Side-chain substitutions in a nanobody against a DUF1048 protein

The target was a DUF1048 domain-containing protein from unclassified Bacillota.

Target sequence: MVEELMNRYWDMAMESGPDLEGFVKRAAAGEFGPVSRADITAFLREVEAITIANIETKASEGGVFARMKDEVIQETRAQINELIEKYGEM

Starting nanobody, numbered sequentially along the chain: QVQLQESGGGLVQPGGSLRLSCAASGTIFGYLRAGWYRQAPGKERELVASIRLLGRTIYAESVEGRFTISRDNVKNTLYLQMNSLKPEDTAMYYCRDDSTESWGQGTQVTVSS

Modelled complex:
Amino acid sequence: MVEELMNRYWDMAMESGPDLEGFVKRAAAGEFGPVSRADITAFLREVEAITIANIETKASEGGVFARMKDEVIQETRAQINELIEKYGEM
Amino acid sequence: QVQLQESGGGLVQPGGSLRLSCAASGTIFGYLRAGWYRQAPGKERELVASIRLLGRTIYAESVEGRFTISRDNVKNTLYLQMNSLKPEDTAMYYCRDDSTESWGQGTQVTVSS
Repeated sequence: MVEELMNRYWDMAMESGPDLEGFVKRAAAGEFGPVSRADITAFLREVEAITIANIETKASEGGVFARMKDEVIQETRAQINELIEKYGEM
Repeated sequence: QVQLQESGGGLVQPGGSLRLSCAASGTIFGYLRAGWYRQAPGKERELVASIRLLGRTIYAESVEGRFTISRDNVKNTLYLQMNSLKPEDTAMYYCRDDSTESWGQGTQVTVSS
């Protein structure tokens, strides 16, 4: 299930831009079939990990990403935790 | 060097609508914060709307419910849909991309009865 959610999210993000909360709402509403709160949590943790890794890679190149790395990672973690609280399992 | 070009401003009556566009000459809106700011004569530039890395949107209190920020990563374009416009919305509107620290040249929005 998590791999299927990742594939669907990536396709949506490529077509219309990332909208993680919008995607999670659709998943929770059953638009992609039965999706448990545990599935949503695992999906969100995977998105978090990939996003932070990308931020760190860009930051290692210097420039604005290096200056903003900690703030952007903090914002990412905060958004993921908020969505897990709403749609996942704490 | 990334260039940002705003368009879609103009003169409208109160209650009217406008859609602003910000075209970018490079690949930018996907990794950091992008947003719309405005500056009225004699005032400081203020945040109107922002879209974050994972698509979270943030709005100034004065525009929430009336304005909608969005983006199209294929066209590399940032949008601001402005509904229920008020005279207080009159300003020069600028787009910004934090990942390149770039500003556009601005587009004027004038709301006048």

All structures and outcomes described here were predicted by computation, and none was measured.

The first variant changed binder Leu53 to Trp, Arg56 to Ser and Ser99 to Ile. Leu53 in CDR2 had rested against target Thr51 and Ile55, Arg56 had touched target Gln79 and formed a salt bridge with Glu82, and Ser99 in CDR3 had met target Phe65. Together the substitutions weakened predicted affinity, and the starting design remained the current lead. The variant could not be placed reliably on the target. Added bulk or the removal of a charge pair may have been responsible, but the effects could not be separated.

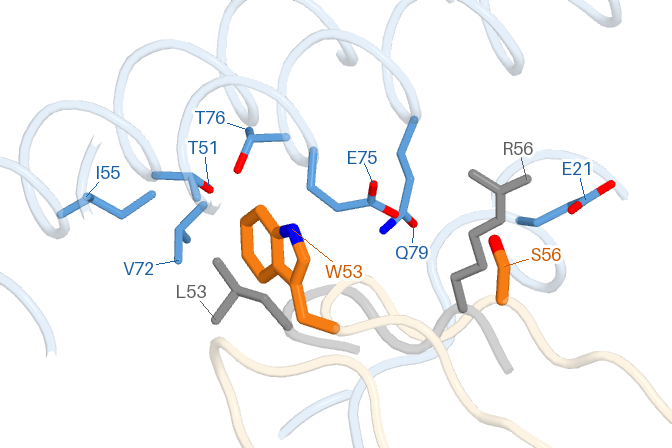
Leu53 to Trp and Arg56 to Ser near target Thr51, Ile55 and Gln79, with old side chains in gray, new ones in orange and target residues in blue. The close-ups each come from a single predicted structure, whose polar contacts are dashed; the text follows the consensus of the predictions, so the two can differ.

Binder Leu54 in CDR2, which touched target Leu20 and shared a backbone hydrogen bond with it, was changed to Met. This variant was expected to bind more weakly than the current lead and was dropped. Its binding arrangement was uncertain, so contacts offered no explanation. Possibly a flexible, unbranched chain fitted the site less well.

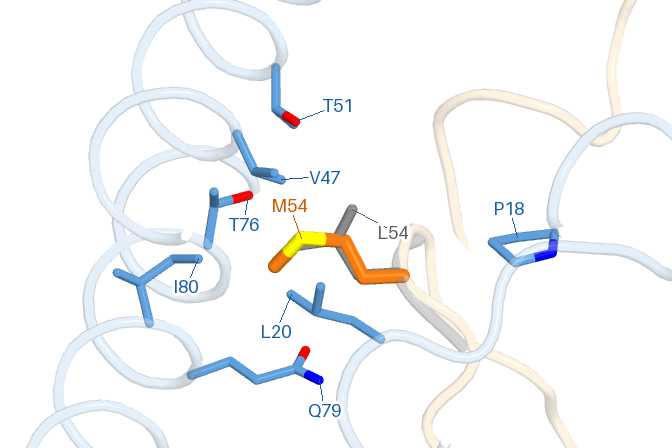
Leu54 to Met, with target Leu20, Val47 and Thr51.

Leu32 to Lys altered a CDR1 residue that lay against target Val64, Phe65 and Val72. Predicted binding deteriorated, and Leu stayed. No dependable model of the complex emerged. A likely reason was the cost of bringing a charged group out of water and into a hydrophobic patch.

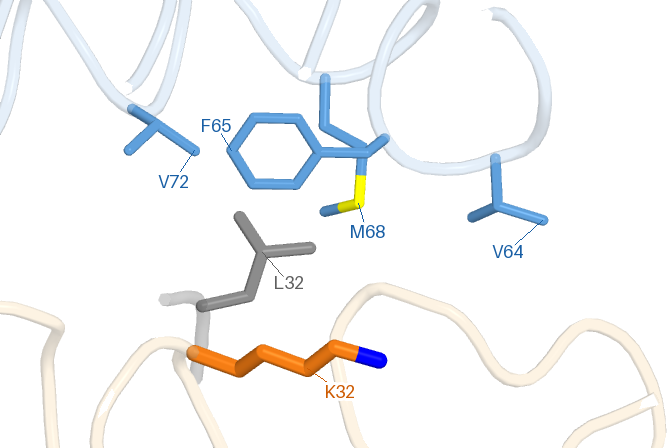
Leu32 to Lys, with target Val64, Phe65, Met68 and Val72.

The neighboring binder residue, Tyr31, also touched target Phe65, and it was changed to Ala. With Ala in place, the binder was predicted to underperform the current lead, so Tyr was kept. The position on the target was again uncertain. A methyl group probably could not replace the broad surface that the ring had offered to Phe65.

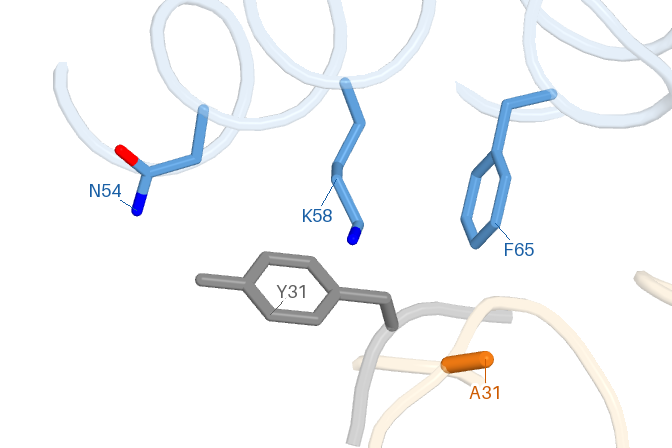
Tyr31 to Ala, with target Asn54, Lys58 and Phe65.

Leu32 to Tyr returned to the binder position facing target Val64, Phe65 and Val72. For predicted binding the substitution was beneficial, and this variant became the current lead. Tyr32 contacted target Ile55, Phe65, Met68 and Val72 and made a hydrogen bond to the backbone of Phe65. Elsewhere, binder Arg52 gained a salt bridge with target Glu75 and binder Leu54 reached target Thr51, while framework Arg71 left target Pro18. The larger ring presumably covered more of the hydrophobic patch.

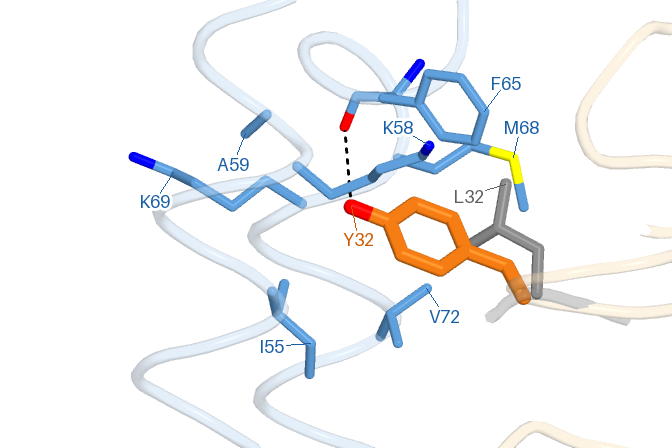
Leu32 to Tyr, with target Ile55, Phe65, Met68 and Val72.

Next came Leu54 to His. The binder's leucine now touched target Leu20 and Thr51, with its backbone still hydrogen bonded to Leu20. The substitution improved predicted affinity and was carried forward. His54 kept the backbone bond, lay against target Tyr9, Trp10, Leu20 and Val47, and formed hydrogen bonds with Tyr9 and Thr51. The site mixed hydrophobic walls with hydroxyl groups, and a flat ring with polar nitrogens probably served both in a way that neither Leu nor Met could.

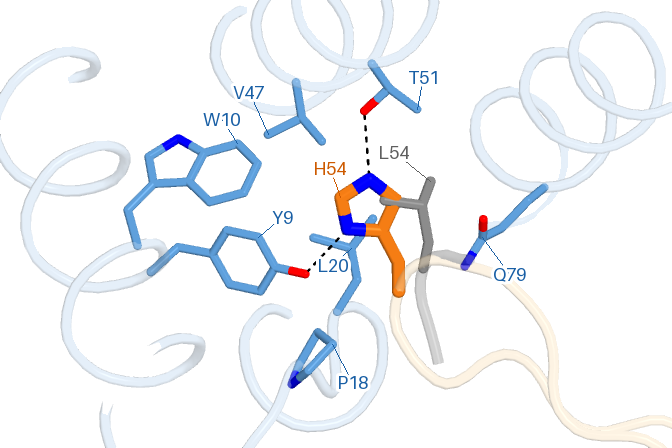
Leu54 to His, with target Tyr9, Trp10, Leu20, Val47 and Thr51.

Arg52 to Phe replaced the CDR2 residue that formed a salt bridge with target Glu75. The variant was expected to bind much more weakly than the current lead and was set aside. Phe52 made no lasting contact with the target. In this setting, a charge pair had apparently been given up with nothing gained in exchange.

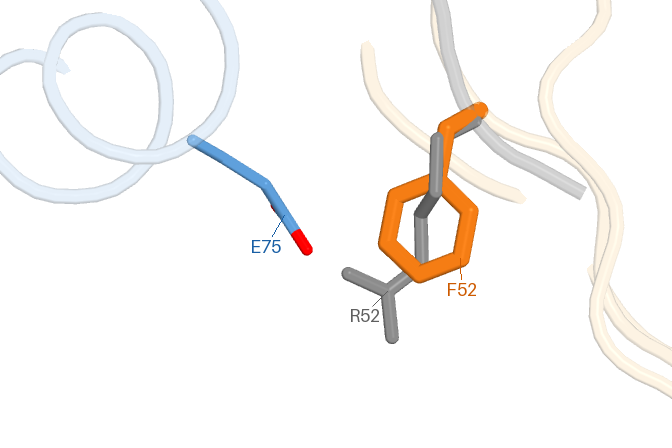
Arg52 to Phe, with target Glu75.

Binder Tyr32, in contact with target Ile55, Phe65, Met68 and Val72, was changed to Ile. Modelled binding declined, and Tyr was retained. Ile32 still met Phe65, Met68 and Val72 but no longer reached Ile55. Hydrophobicity alone seemed insufficient here, since a short, branched side chain could not span the patch.

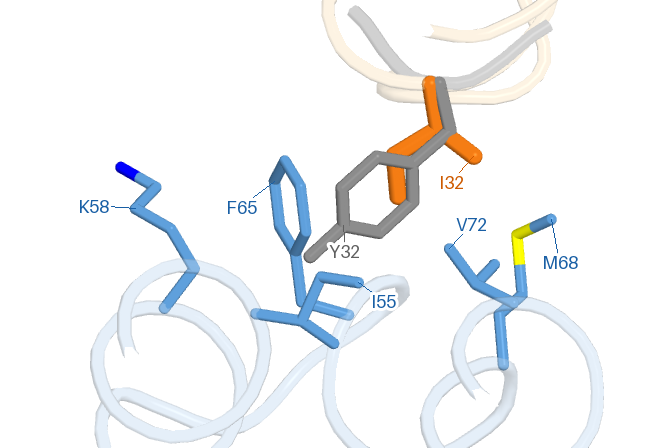
Tyr32 to Ile, with target Ile55, Phe65, Met68 and Val72.

Another variant combined Tyr31 to Leu, Leu53 to Ile and His54 to Leu. Binder Tyr31 had touched target Lys58 and Phe65, Leu53 had touched target Ile55, and His54 had occupied the site around target Tyr9, Trp10, Leu20, Val47 and Thr51. This binder was predicted to fall far behind the current lead, which stood.

Leu31 had no persistent partner. Ile53 met target Thr51, Val72 and Glu75, with a backbone hydrogen bond to Gln79. Leu54 kept its contacts with target Leu20 but otherwise faced Thr76, Gln79 and Ile80. Binder Asn73 gained a hydrogen bond to the backbone of target Ala13, while binder Tyr32 lost target Met68 and binder Arg33 lost its salt bridge with target Glu75. Giving up the rings at 31 and 54 was a plausible cause, consistent with the single substitutions, although the share of each was unknown.

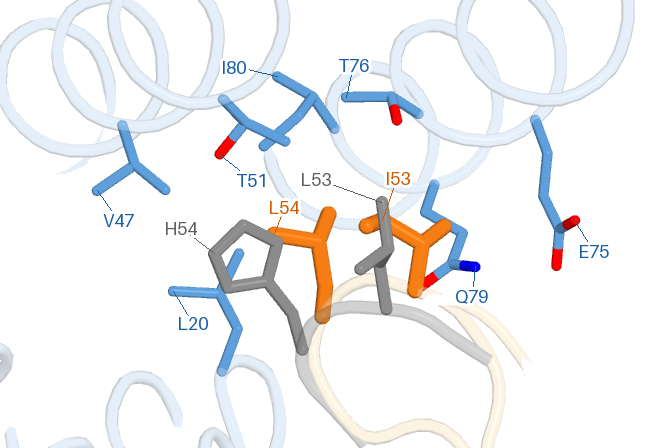
His54 to Leu and Leu53 to Ile, with target Leu20, Thr51, Glu75, Thr76, Gln79 and Ile80.

Tyr32 to Trp, Arg33 to Lys and Arg52 to Phe were then made together. Binder Tyr32 had covered target Ile55, Phe65, Met68 and Val72. Arg33 in CDR1 had touched target Met68 and formed salt bridges with Glu71 and Glu75, and Arg52 had also paired with Glu75. The combination was beneficial for predicted binding, and all three substitutions entered the current lead.

Trp32 added target Lys58 to the tyrosine's partners, Lys33 kept the salt bridge with target Glu71, and Phe52 lay against Glu71 and Glu75. Binder His54 gained contact with target Thr51 and a backbone hydrogen bond to Gln79, and binder Arg56 met target Glu75. Binder Tyr31 lost target Lys58, and Leu53 lost target Ile55. No single substitution could be credited. Since Phe52 alone had been strongly unfavorable, its effect seemed to depend on its neighbors, which perhaps let the ring settle against the carbon portions of the glutamates.

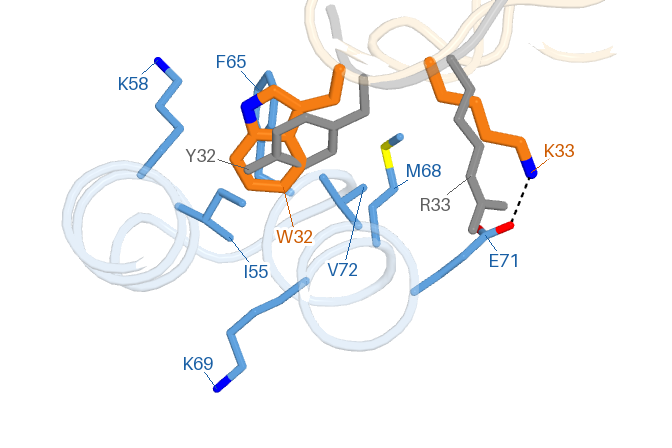
Tyr32 to Trp and Arg33 to Lys, with target Ile55, Lys58, Phe65, Met68, Glu71 and Val72.

Trp32 to Leu restored the original binder residue where the indole had spanned target Ile55, Lys58, Phe65, Met68 and Val72. This weakened predicted affinity, so Trp stayed. Leu32 reached only Phe65, Met68 and Val72, and binder Ser99 also lost target Phe65. As with Ile, the likely problem was too little reach toward the Ile55 side of the patch.

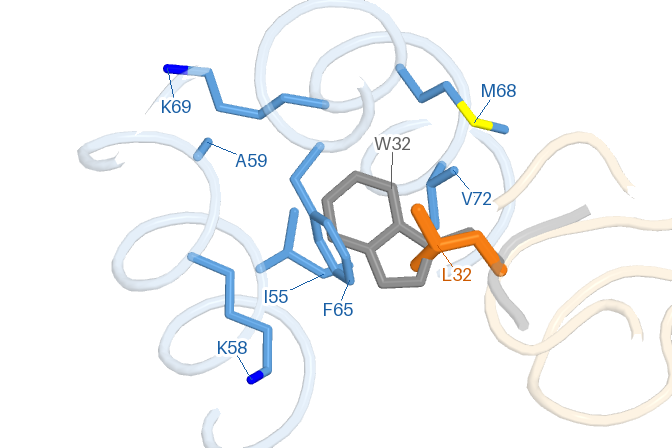
Trp32 to Leu, with target Ile55, Lys58, Phe65, Met68 and Val72.

In CDR3, binder Asp98 touched target Met68 and was changed to Leu. The variant was expected to bind far more weakly than the current lead and was discarded. Leu98 contacted both Met68 and Phe65, but binder Phe52 lost target Glu71, His54 lost its backbone bond to target Gln79, and Arg56 lost contact with target Glu75. A locally reasonable hydrophobic contact may have shifted the binder at the expense of CDR2.

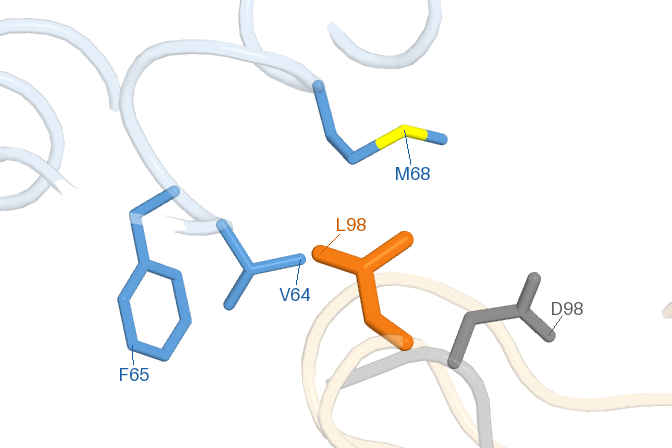
Asp98 to Leu, with target Val64, Phe65 and Met68.

Ser99 to Gly removed the binder side chain that rested against target Phe65. Predicted binding deteriorated, and Ser was kept. Gly99 only grazed target Val64, Phe65 and Met68, although binder Leu53 regained target Ile55. The loss of a small contact, or greater flexibility in CDR3, could have accounted for the result.

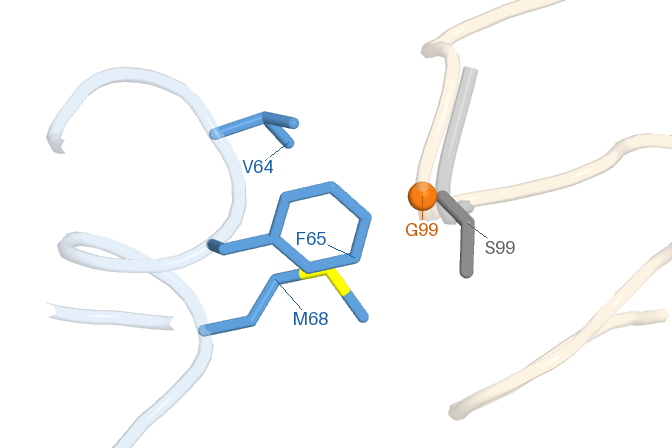
Ser99 to Gly, with target Val64, Phe65 and Met68.

Gly55 to Asn added a side chain to a CDR2 position that had only brushed target Pro18 and Gln79. With Asn in place, the binder was predicted to outbind the current lead, and it took over that role. Asn55 lay against Asp19 in a target loop, and binder Leu53 gained target Ile55 and Val72. Binder His54 lost its backbone bond with target Leu20, and Asp98 lost target Met68. A compact, neutral polar group probably suited this loop, though the repositioning of Leu53 may also have helped.

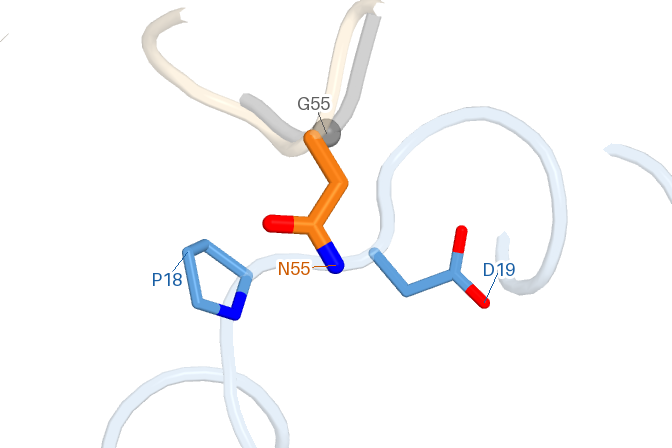
Gly55 to Asn, with target Pro18 and Asp19.

Trp32 to Phe, His54 to Leu and Glu101 to Gly were tried as a set. Binder Trp32 had covered the patch around target Phe65, now including Ala59, and His54 had been hydrogen bonded to target Tyr9, Thr51 and Gln79. Glu101 in CDR3 had touched target Val64 and formed a salt bridge with Arg67. For predicted binding the set was very harmful, and none of it was kept. No reliable complex was obtained. A smaller ring and the removal of polar groups could each have contributed, but individual blame could not be assigned.

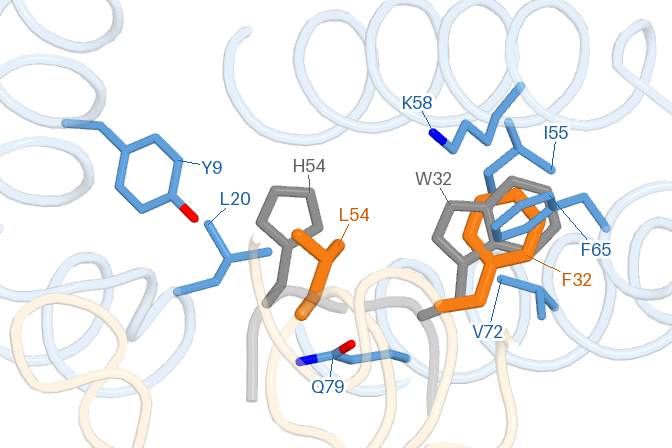
His54 to Leu and Trp32 to Phe, with target Tyr9, Leu20, Ile55, Phe65 and Val72.

Binder Ser99, still against target Phe65, was changed to Asp. This greatly weakened predicted affinity, leaving the current lead unchanged. Asp99 still touched Phe65, but binder Tyr31 lost that residue, Trp32 lost target Val72, and His54 lost its close fit against target Thr51. A carboxylate beside a hydrophobic surface, and near the binder's own Asp98 and Glu101, may have unsettled the interface.

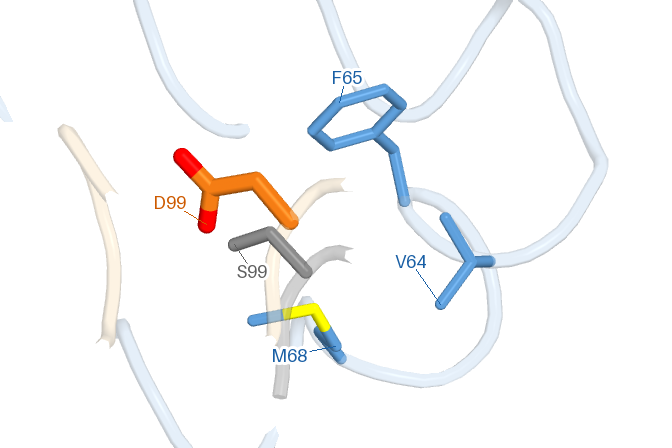
Ser99 to Asp, with target Val64, Phe65 and Met68.

Asn55 to Lys altered the binder residue lying against target Asp19. The variant was expected to bind much more weakly than the current lead, and Asn stayed. It had no well-defined position on the target, so contacts could not explain the result. Although an opposite charge might have attracted Asp19, the long side chain perhaps fitted the loop poorly or repelled the binder's adjacent Arg56.

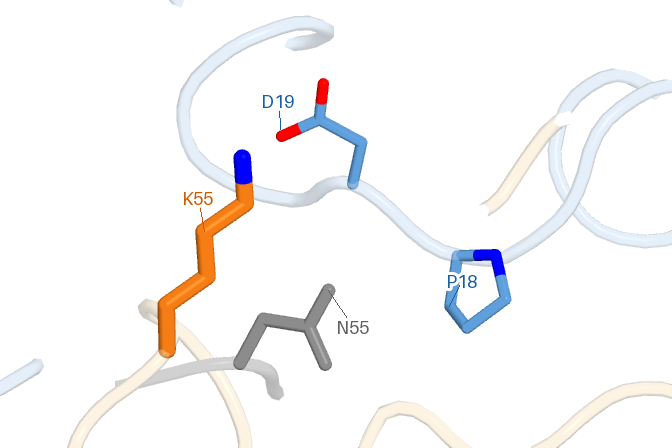
Asn55 to Lys, with target Pro18 and Asp19.

Phe52 to Ile replaced the binder ring that lay across target Glu71 and Glu75. Modelled binding declined, and Phe was retained. Ile52 touched only Glu75, although binder His54 recovered its backbone bond with target Leu20. With Trp32 and Lys33 present, the flat ring seemed better able to span both glutamates.

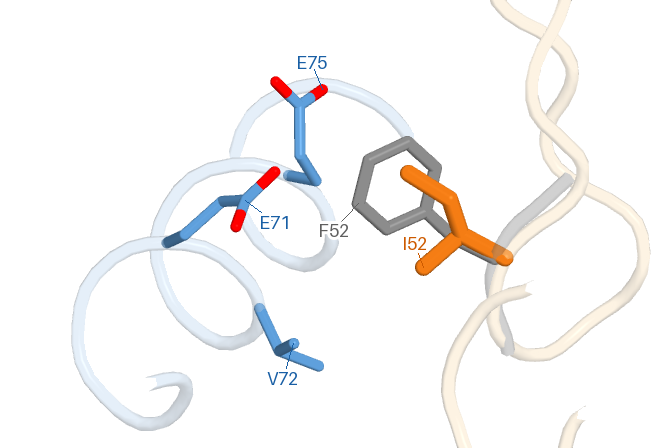
Phe52 to Ile, with target Glu71, Val72 and Glu75.

The best design overall was therefore the Gly55 to Asn variant, which carried Trp32, Lys33, Phe52, His54 and Asn55. It was predicted to bind far better than the starting nanobody, and its interface was modelled with confidence.

Final sequence: QVQLQESGGGLVQPGGSLRLSCAASGTIFGYWKAGWYRQAPGKERELVASIFLHNRTIYAESVEGRFTISRDNVKNTLYLQMNSLKPEDTAMYYCRDDSTESWGQGTQVTVSS

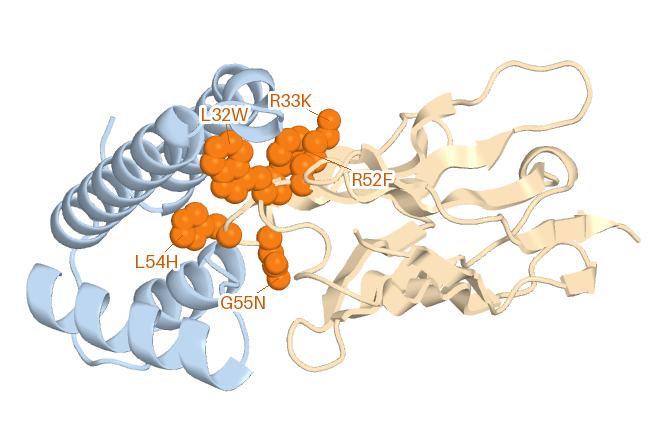
The whole final complex, with the target in pale blue, the binder in pale orange and the side chains that differ from the start as orange spheres.

The predictions favored a binder built around two sites. At binder position 32, a large aromatic side chain, Tyr or Trp, covered the helical patch formed by target Ile55, Phe65, Met68 and Val72, flanked by binder Tyr31 and Leu53. At binder position 54, His supplied both a ring and hydrogen bonds to the site formed by target Tyr9, Trp10, Leu20, Val47 and Thr51. Small, neutral polar residues were favored nearby, with binder Asn55 at target Asp19 and binder Ser99 at target Phe65. The best model also paired binder Lys33 with target Glu71, binder Arg56 with target Glu75 and Glu82, and binder Glu101 with target Arg67, although none of these pairs was tested alone.

The predictions disfavored Lys or a smaller aliphatic residue at binder position 32, Ala at 31, Leu or Met at 54, Lys at 55, Leu at 98, and Gly or Asp at 99. At position 52 they favored Phe over Ile, but Phe entered a better design only together with Trp32 and Lys33, and without those changes they strongly favored keeping Arg.